The target was a bacterial DNA-binding protein of the MmcQ/YjbR family: MTTHDDVRRICSRLPGAVEGVDRFGFSVEVKGKFKGFLWTWAERIDPKKARVVNDSVLAIIVPGLAAKDAINQSDPDKYIIDPHYNGFPAVLVRLDAVDPEELEDLIVEAWRCKAPPALVKQYDTSTQ

The starting design was an 85-residue minibinder: SEEIRRRKKRIIDALERFFRRRGFTVLRNDDFEINVVFGGWSFYFFFDEDGRLIVEVGPEEIYLEEADEYYREMRRLLDEFLRLQ

In silico complex, binder last:
């Protein structure tokens, strides 16, 4: 079982990654704007009410829709399908089902999708 | 009722034609819901229990600056759609 503290630990090693203020999530600054690469999923429980944050499920950016489909098909027990996200390049991962190593790989790749090349180079240099 | 279901389908059919004609990628699984992809964002159209058309953008619960431009343009397009109905 992985936790929000595991996510924080992973993101602490990613150059430019900053934690969100009002809702758990991470973004990276690009030219004065913050680009989110992970956040908690908000679930529609009641069709007449606003979605409710589910702290057990994390939305994580992926490189594209082909990657999204491959990841979702790899293990249906780990990943939630929400029509709200159809056509959006993110997966919805259950923190109680995903392996810590797999979670780290997902988060690093999400950050790579959003981070400017200079920060990616900085990361590659420091982790080699 | 069947009459209500036919009206809902006609609305979704009209939305599909409207957006496809304008070059958007449209994803459709059934008669009563549709996703329109715009700027890498997905706009999900469906009906609530009262029969009202709802549109949600993922992830609507997080205010992301990069989505604002596409959200404003989608509102403009929906206003145009409604005027043509």
């Amino acid at each position: 079982m992985t936790t929000h503290d595991d996510v924080r630990r992973i993101c602490s090693r990613l150059p430019g990654a900053v934690e969100g203020v009002d809702r758990f999530g991470f973004s990276v600054e690009v030219k004065g704007k913050f680009k989110g690469f992970l956040w908690t999923w908000a679930e529609r429980i009641d069709p007449k009410k606003a979605r409710v944050v589910n702290d057990s499920v994390l939305a994580i950016i992926v490189p594209g829709l082909a990657a999204k489909d491959a990841i979702n098909q790899s293990d249906p027990d780990k990943y939630i399908i929400d029509p709200h996200y159809n056509g959006f390049p993110a997966v919805l991962v259950r923190l109680d089902a995903v392996d810590p190593e797999e979670l780290e790989d997902l988060i690093v790749e999400a950050w790579r999708c959003k981070a400017p090349p200079a920060l990616v180079k900085q990361y590659d240099t420091s982790t080699q | 009722s069947e009459e209500i279901r036919r009206r809902k389908k006609r609305i979704i059919d009209a939305l599909e034609r409207f957006f496809r004609r304008r070059g958007f990628t449209v994803l459709r699984n059934d008669d009563f819901e549709i996703n329109v992809v715009f700027g890498g964002w997905s706009f999900y159209f469906f009906f609530d229990e009262d029969g009202r058309l709802i549109v949600e953008v993922g992830p609507e619960e997080i205010y992301l600056e990069e989505a604002d431009e596409y959200y404003r343009e989608m509102r403009r397009l929906l206003d145009e759609f409604l005027r043509l109905q």

The site centered on target residues P83, H84 and Y85, in a helix, and the following loop of N86, G87 and F88. Nearby lay the target's aromatic W39 and basic R23, K35, R44 and K48. The binder faced this surface with its strands, loops and second helix. Every structure and effect described here came from a model's prediction and rating of the interface, with nothing measured in the laboratory. Each variant was built on and compared with the current lead, initially the starting design.

N35F, in the binder's second strand, was computed to be unfavorable. The asparagine had hydrogen-bonded to the backbone of target P83 and rested against target N86. Phenylalanine is larger and cannot donate that bond, which may explain why the variant could not be placed reliably on the target.

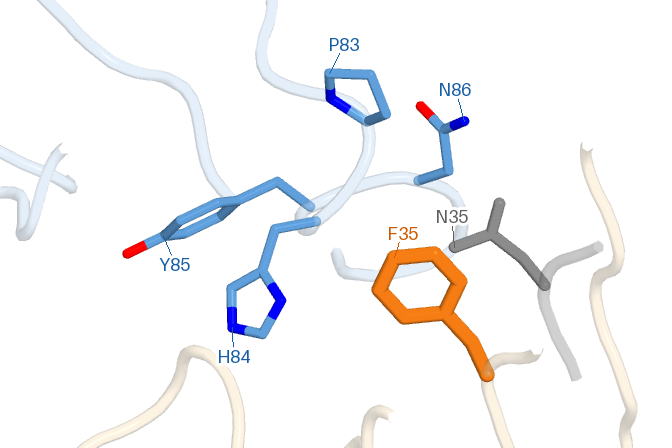
Binder substitution N35F with target P83, H84, Y85 and N86, showing the old side chain in gray, the new one in orange and target residues in blue. Throughout, dashed lines are the polar contacts of just the one model drawn; some don't hold up in repeat predictions, and the text doesn't count them.

E61L, in the second helix, was computed to be neutral and was not kept. The glutamate had touched target A42 and hydrogen-bonded through its backbone to target R23, whereas leucine made no lasting contact. Those interactions apparently contributed little.

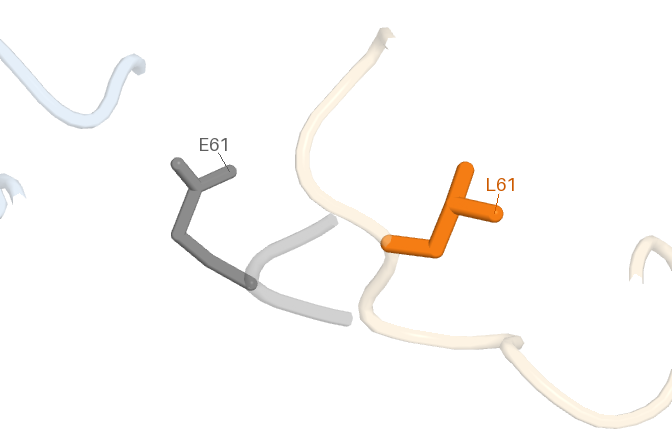
E61L, with the old binder laid onto the new pose and no target residue near enough to draw.

The loop substitution E60D made no appreciable computed difference, and the current lead stood. Aspartate retained the charge on a shorter side chain, but lost the salt bridge to target R44 and only grazed target H84. The bridge may have been dispensable because binder E56 also paired with that arginine.

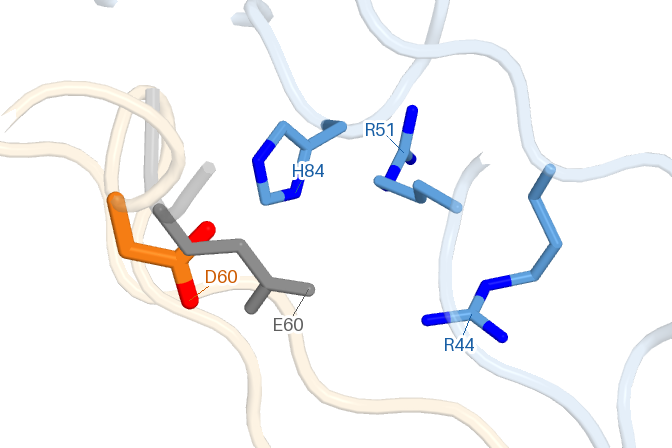
E60D beside target R44, R51 and H84.

Together, S42Y and E56D, in the third and fourth strands, were computed to be unfavorable. Binder S42 had hydrogen-bonded to the backbone of target N86, while binder E56 had formed salt bridges with target R44 and R51 and a hydrogen bond with target H84. The variant had no dependable binding mode. Tyrosine might have crowded the target loop, or aspartate might have fallen short of its partners.

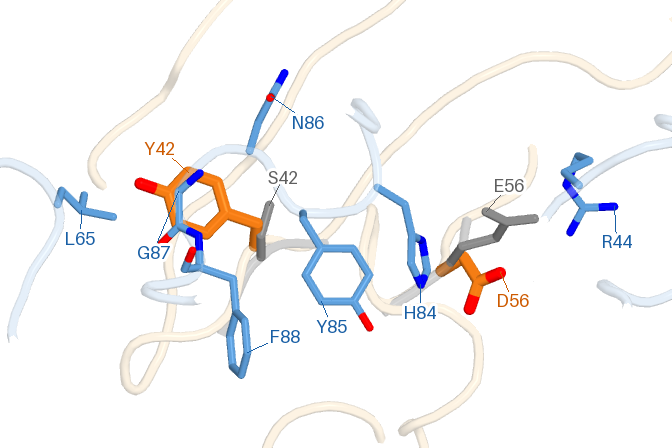
S42Y and E56D laid onto the earlier design's pose, with target residues including R44, H84 and N86.

An unfavorable result was computed for E66F, in the second helix. The glutamate had formed salt bridges with target K35 and K114, and with phenylalanine the binder's placement became uncertain. An uncharged ring was probably a poor replacement for an acid between lysines.

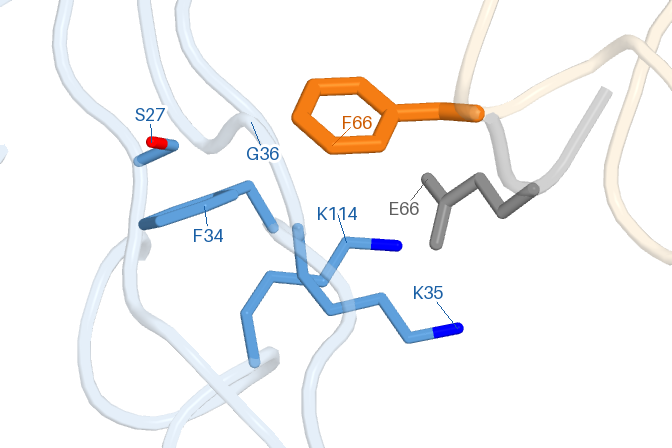
E66F with target S27, F34, K35, G36 and K114.

The fourth-strand pair E56W and V57Y was computed to be unfavorable. Tryptophan removed the charge that had engaged target R44 and R51, and tyrosine replaced a valine that had only brushed target H84. No convincing complex emerged, and lost charge could not be separated from added bulk as the cause.

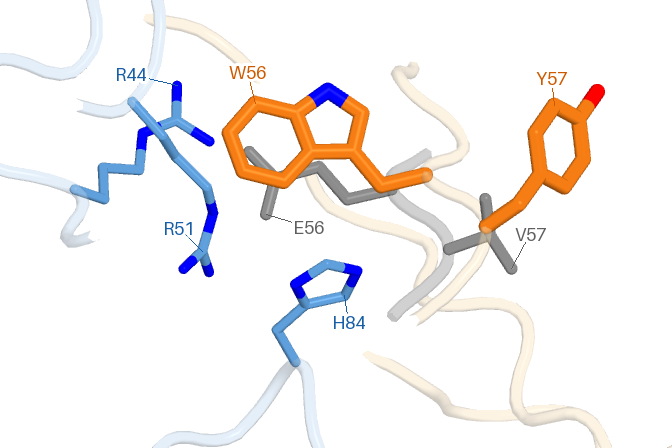
E56W and V57Y near target R44, R51 and H84.

Combining Y44R, in the third strand, with E61M gave an unfavorable prediction. Binder Y44 had lain against target P83 and H84, and binder E61 had contacted target R23 and A42; the new contacts could not be established. Since position 61 had tolerated leucine, suspicion fell more on the arginine, which replaced a ring with a positive charge near a basic surface, though neither substitution was tested alone.

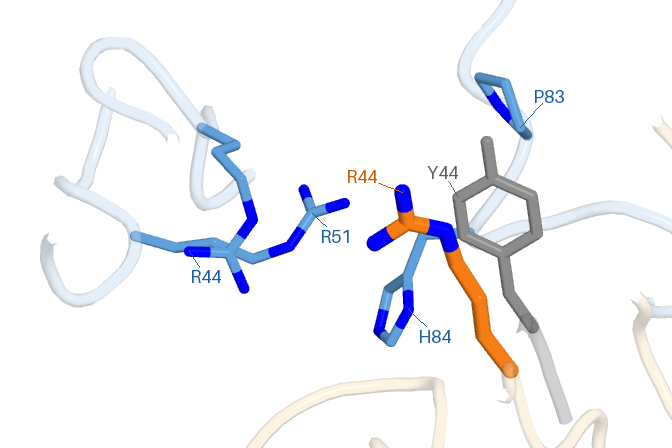
Y44R with target R44, R51, P83 and H84.

E49F and D50N, neighbors in a binder loop, were computed to be unfavorable. Binder E49 had leaned on target P47 and K48 and formed a salt bridge with the lysine, while binder D50 had no regular partner. The variant's position on the target was unresolved, perhaps because removing both acids reduced the attraction to this basic edge.

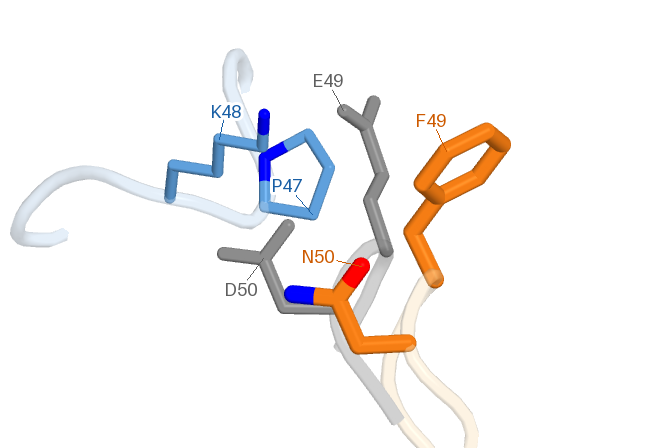
E49F and D50N beside target P47 and K48.

For D48L, in the third strand, the computed effect was neutral. Leucine reached target P47, where aspartate had made no consistent contact. The added nonpolar contact brought no evident benefit, and the substitution was not retained.

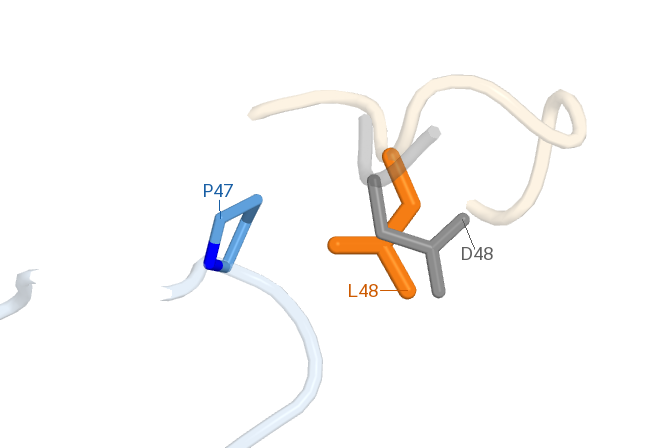
D48L beside target P47.

G58Y, in the fourth strand, was computed to be unfavorable. The glycine backbone had hydrogen-bonded to target H84, and the tyrosine variant found no well-defined fit. Having no side chain, glycine may have allowed a close approach that a ring obstructed.

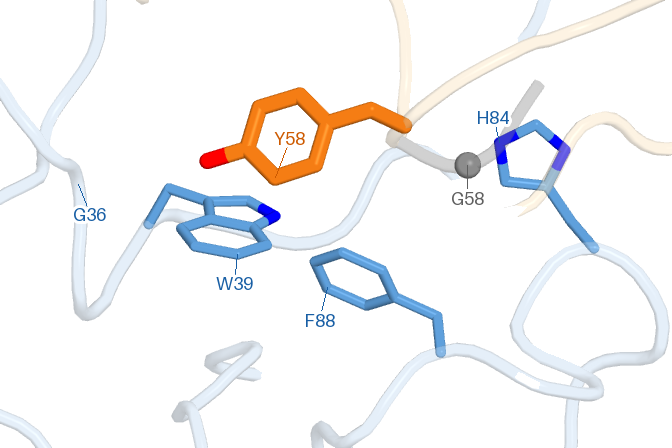
G58Y with target G36, W39, H84 and F88.

The prediction for E49M with G58H was unfavorable. These substitutions replaced the acid paired with target K48 and the glycine bonded to target H84, leaving the binding geometry in doubt. The result was consistent with limited room at binder position 58, although the lost salt bridge could also have mattered.

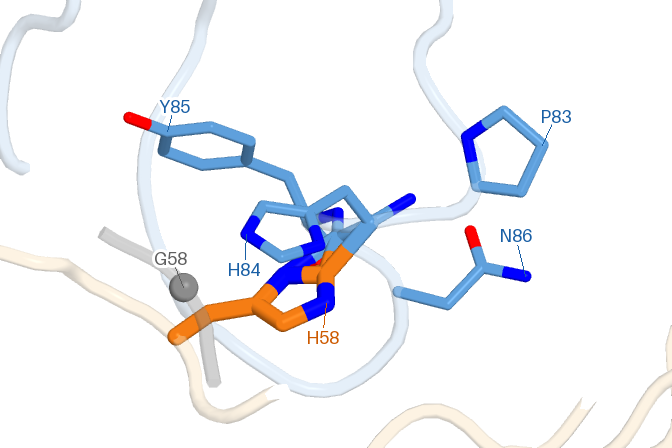
G58H with target P83, H84, Y85 and N86.

D50E was computed to be neutral. The longer glutamate formed a salt bridge with target K48 that aspartate had lacked. Charge pairs on loops often gain little once lost hydration and flexibility are paid for, which may have applied here. The starting design remained the current lead.

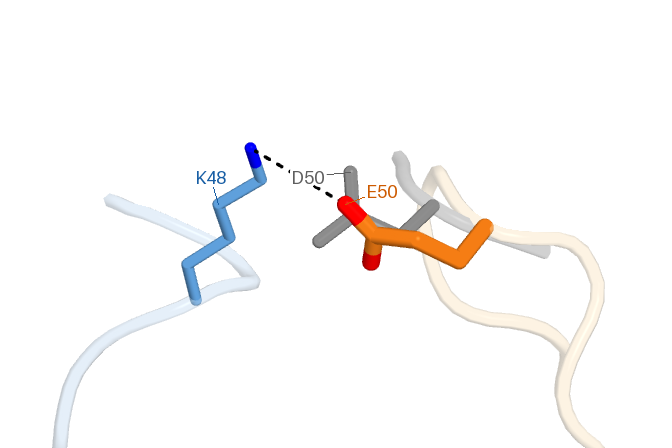
D50E beside target K48.

Y63F, in the second helix, was computed to be favorable, and this variant became the current lead. Neither ring made persistent contact with the target, and elsewhere binder E56 lost its salt bridge to target R51. The contacts did not explain why removing the hydroxyl helped.

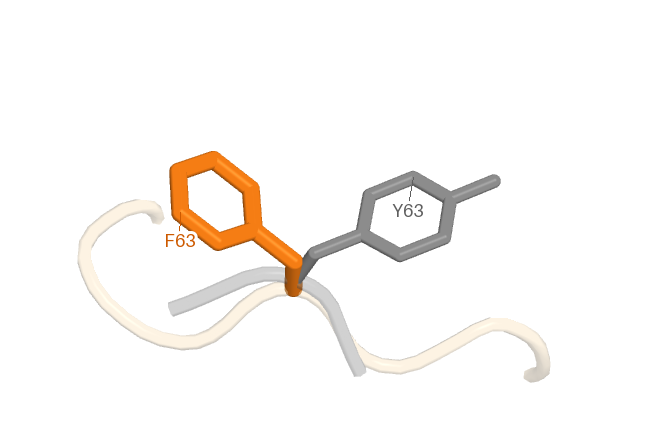
Y63F, with no target residue close enough to be drawn.

S42T and Y44H, in the third strand, were computed to be favorable, and both were carried forward. Threonine preserved serine's hydrogen bond to the backbone of target N86 and its contacts with target G87 and F88, while also nestling against target Y85. Histidine lay against target P83 and H84 as tyrosine had, and added a hydrogen bond to the latter.

The surroundings shifted too. Binder N29 met target P83, and binder E60 gained a salt bridge to target R23 and a hydrogen bond to the backbone of target A42. Binder E56 lost its hydrogen bond to target H84, and binder E61 lost contacts with target A42 and Y85. Modest changes that preserved existing interactions seemed to suit this strand, but neither substitution could be credited alone.

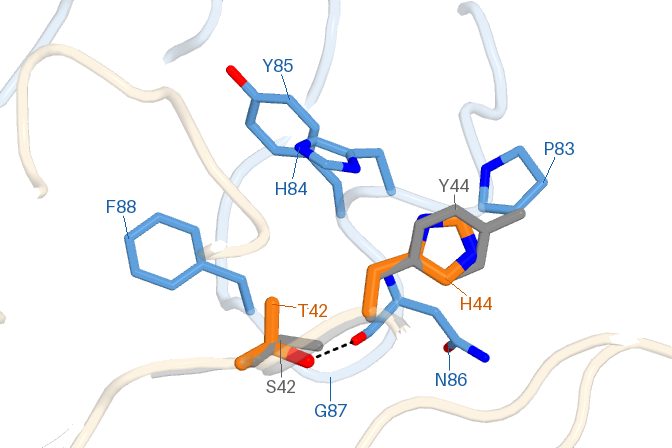
S42T and Y44H with target residues P83 through F88.

Pairing E60D with E69P, in the second helix, gave a favorable computed result, and both joined the current lead. Aspartate kept the salt bridge to target R23 but gave up glutamate's contacts with target W39, A42 and Y85. Binder position 69 had no stable contact before or after, while binder N35 gained a hydrogen bond to the backbone of target H84. E60D had been neutral in the starting design, so the gain could have reflected its altered surroundings, a reshaping of the helix by proline, or both.

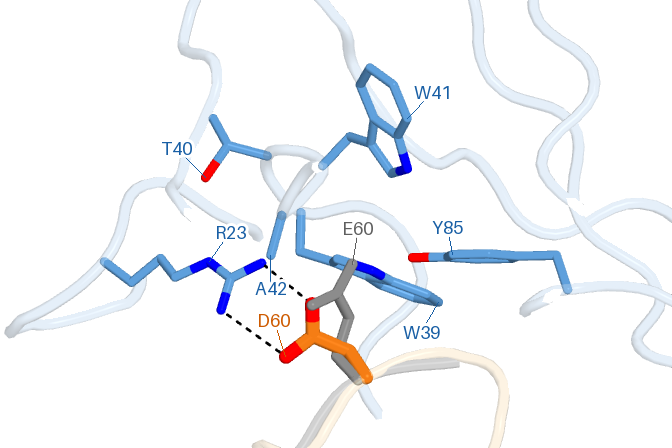
E60D with target R23, W39, T40, W41, A42 and Y85.

N35H with D60F was computed to be strongly unfavorable. Binder N35 had been hydrogen-bonding to the backbones of target P83, H84 and N86, and binder D60 had paired with target R23. No trustworthy arrangement was predicted for the variant. Histidine may have failed to reproduce the amide's geometry, and phenylalanine could not supply the salt bridge.

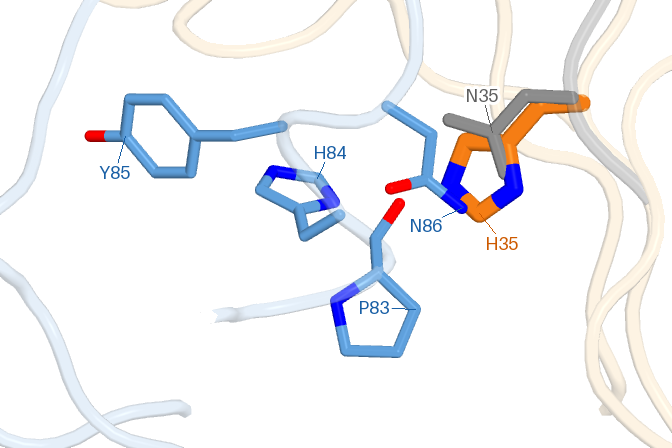
N35H with target P83, H84, Y85 and N86.

F46Q, in the third strand, was computed to be favorable and entered the current lead. Phenylalanine had rested against target R44, whereas glutamine had no sustained contact, and binder N35 lost its bond to the backbone of target H84. A polar residue may have suited these charged surroundings, but the contacts alone did not account for the gain.

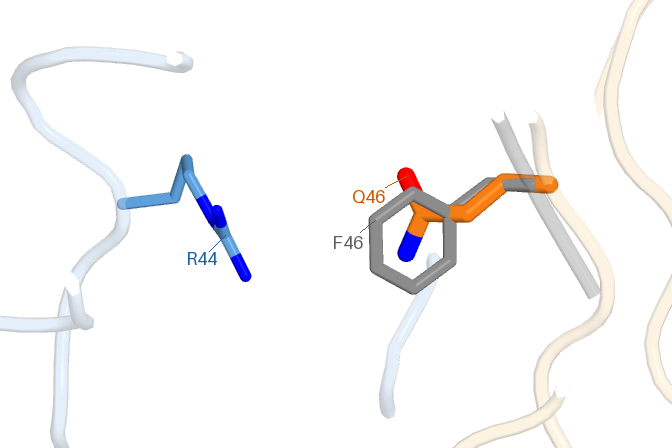
F46Q beside target R44.

For N35F with E56D, the computed effect was strongly unfavorable. The asparagine had bonded to the backbones of target P83 and N86, and the glutamate had paired with target R44. The variant could not be positioned with any certainty. N35F had already been unfavorable alone, so it probably contributed, while the cost of shortening the acid remained unknown.

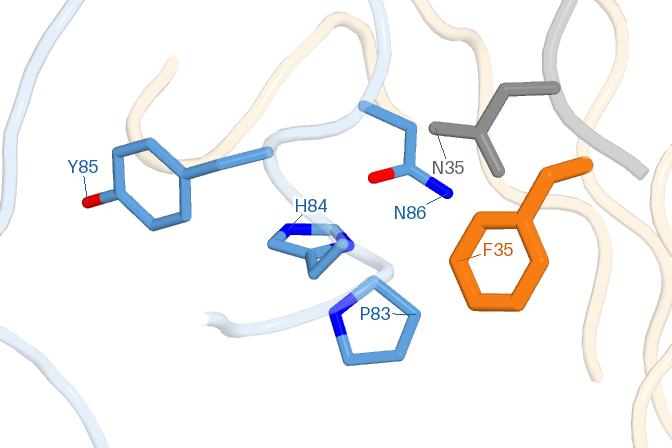
N35F near target P83, H84, Y85 and N86.

The best design overall carried S42T, Y44H, F46Q, E60D, Y63F and E69P, had a confidently predicted interface, and was computed to be far more favorable than the start: SEEIRRRKKRIIDALERFFRRRGFTVLRNDDFEINVVFGGWTFHFQFDEDGRLIVEVGPDEIFLEEADPYYREMRRLLDEFLRLQ

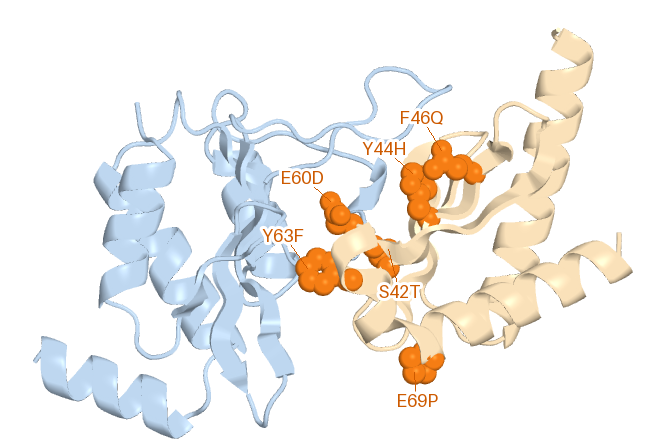
The whole final complex, with the target in pale blue, the binder in pale orange and side chains that differ from the start as orange spheres.

Taken together, the predictions favored a binder that met the target's P83 to F88 segment with compact hydrogen-bonding side chains: asparagine at binder position 35, and threonine at 42 together with histidine at 44. Glycine was preferred to the rings tried at binder position 58. Nonpolar contacts flanked this center in the best design, with binder W41 against target F88, binder P59 against target W39, Y85 and F88, and binder I62 and, by then, F63 against target W39. Of these flanking positions, only 63 was varied.

Around the edge, the predictions favored acids facing basic residues, with binder E49, E56, D60 and E66 beside target K48, R44, R23 and K35, respectively. They also preferred glutamine to phenylalanine at binder position 46. Extra contacts from binder positions 48 and 50 brought no computed benefit. The changes to avoid, although several were seen only in pairs, were rings at binder positions 35, 42 and 58, arginine at 44, and hydrophobic replacements for the acids at 49, 56, 60 and 66.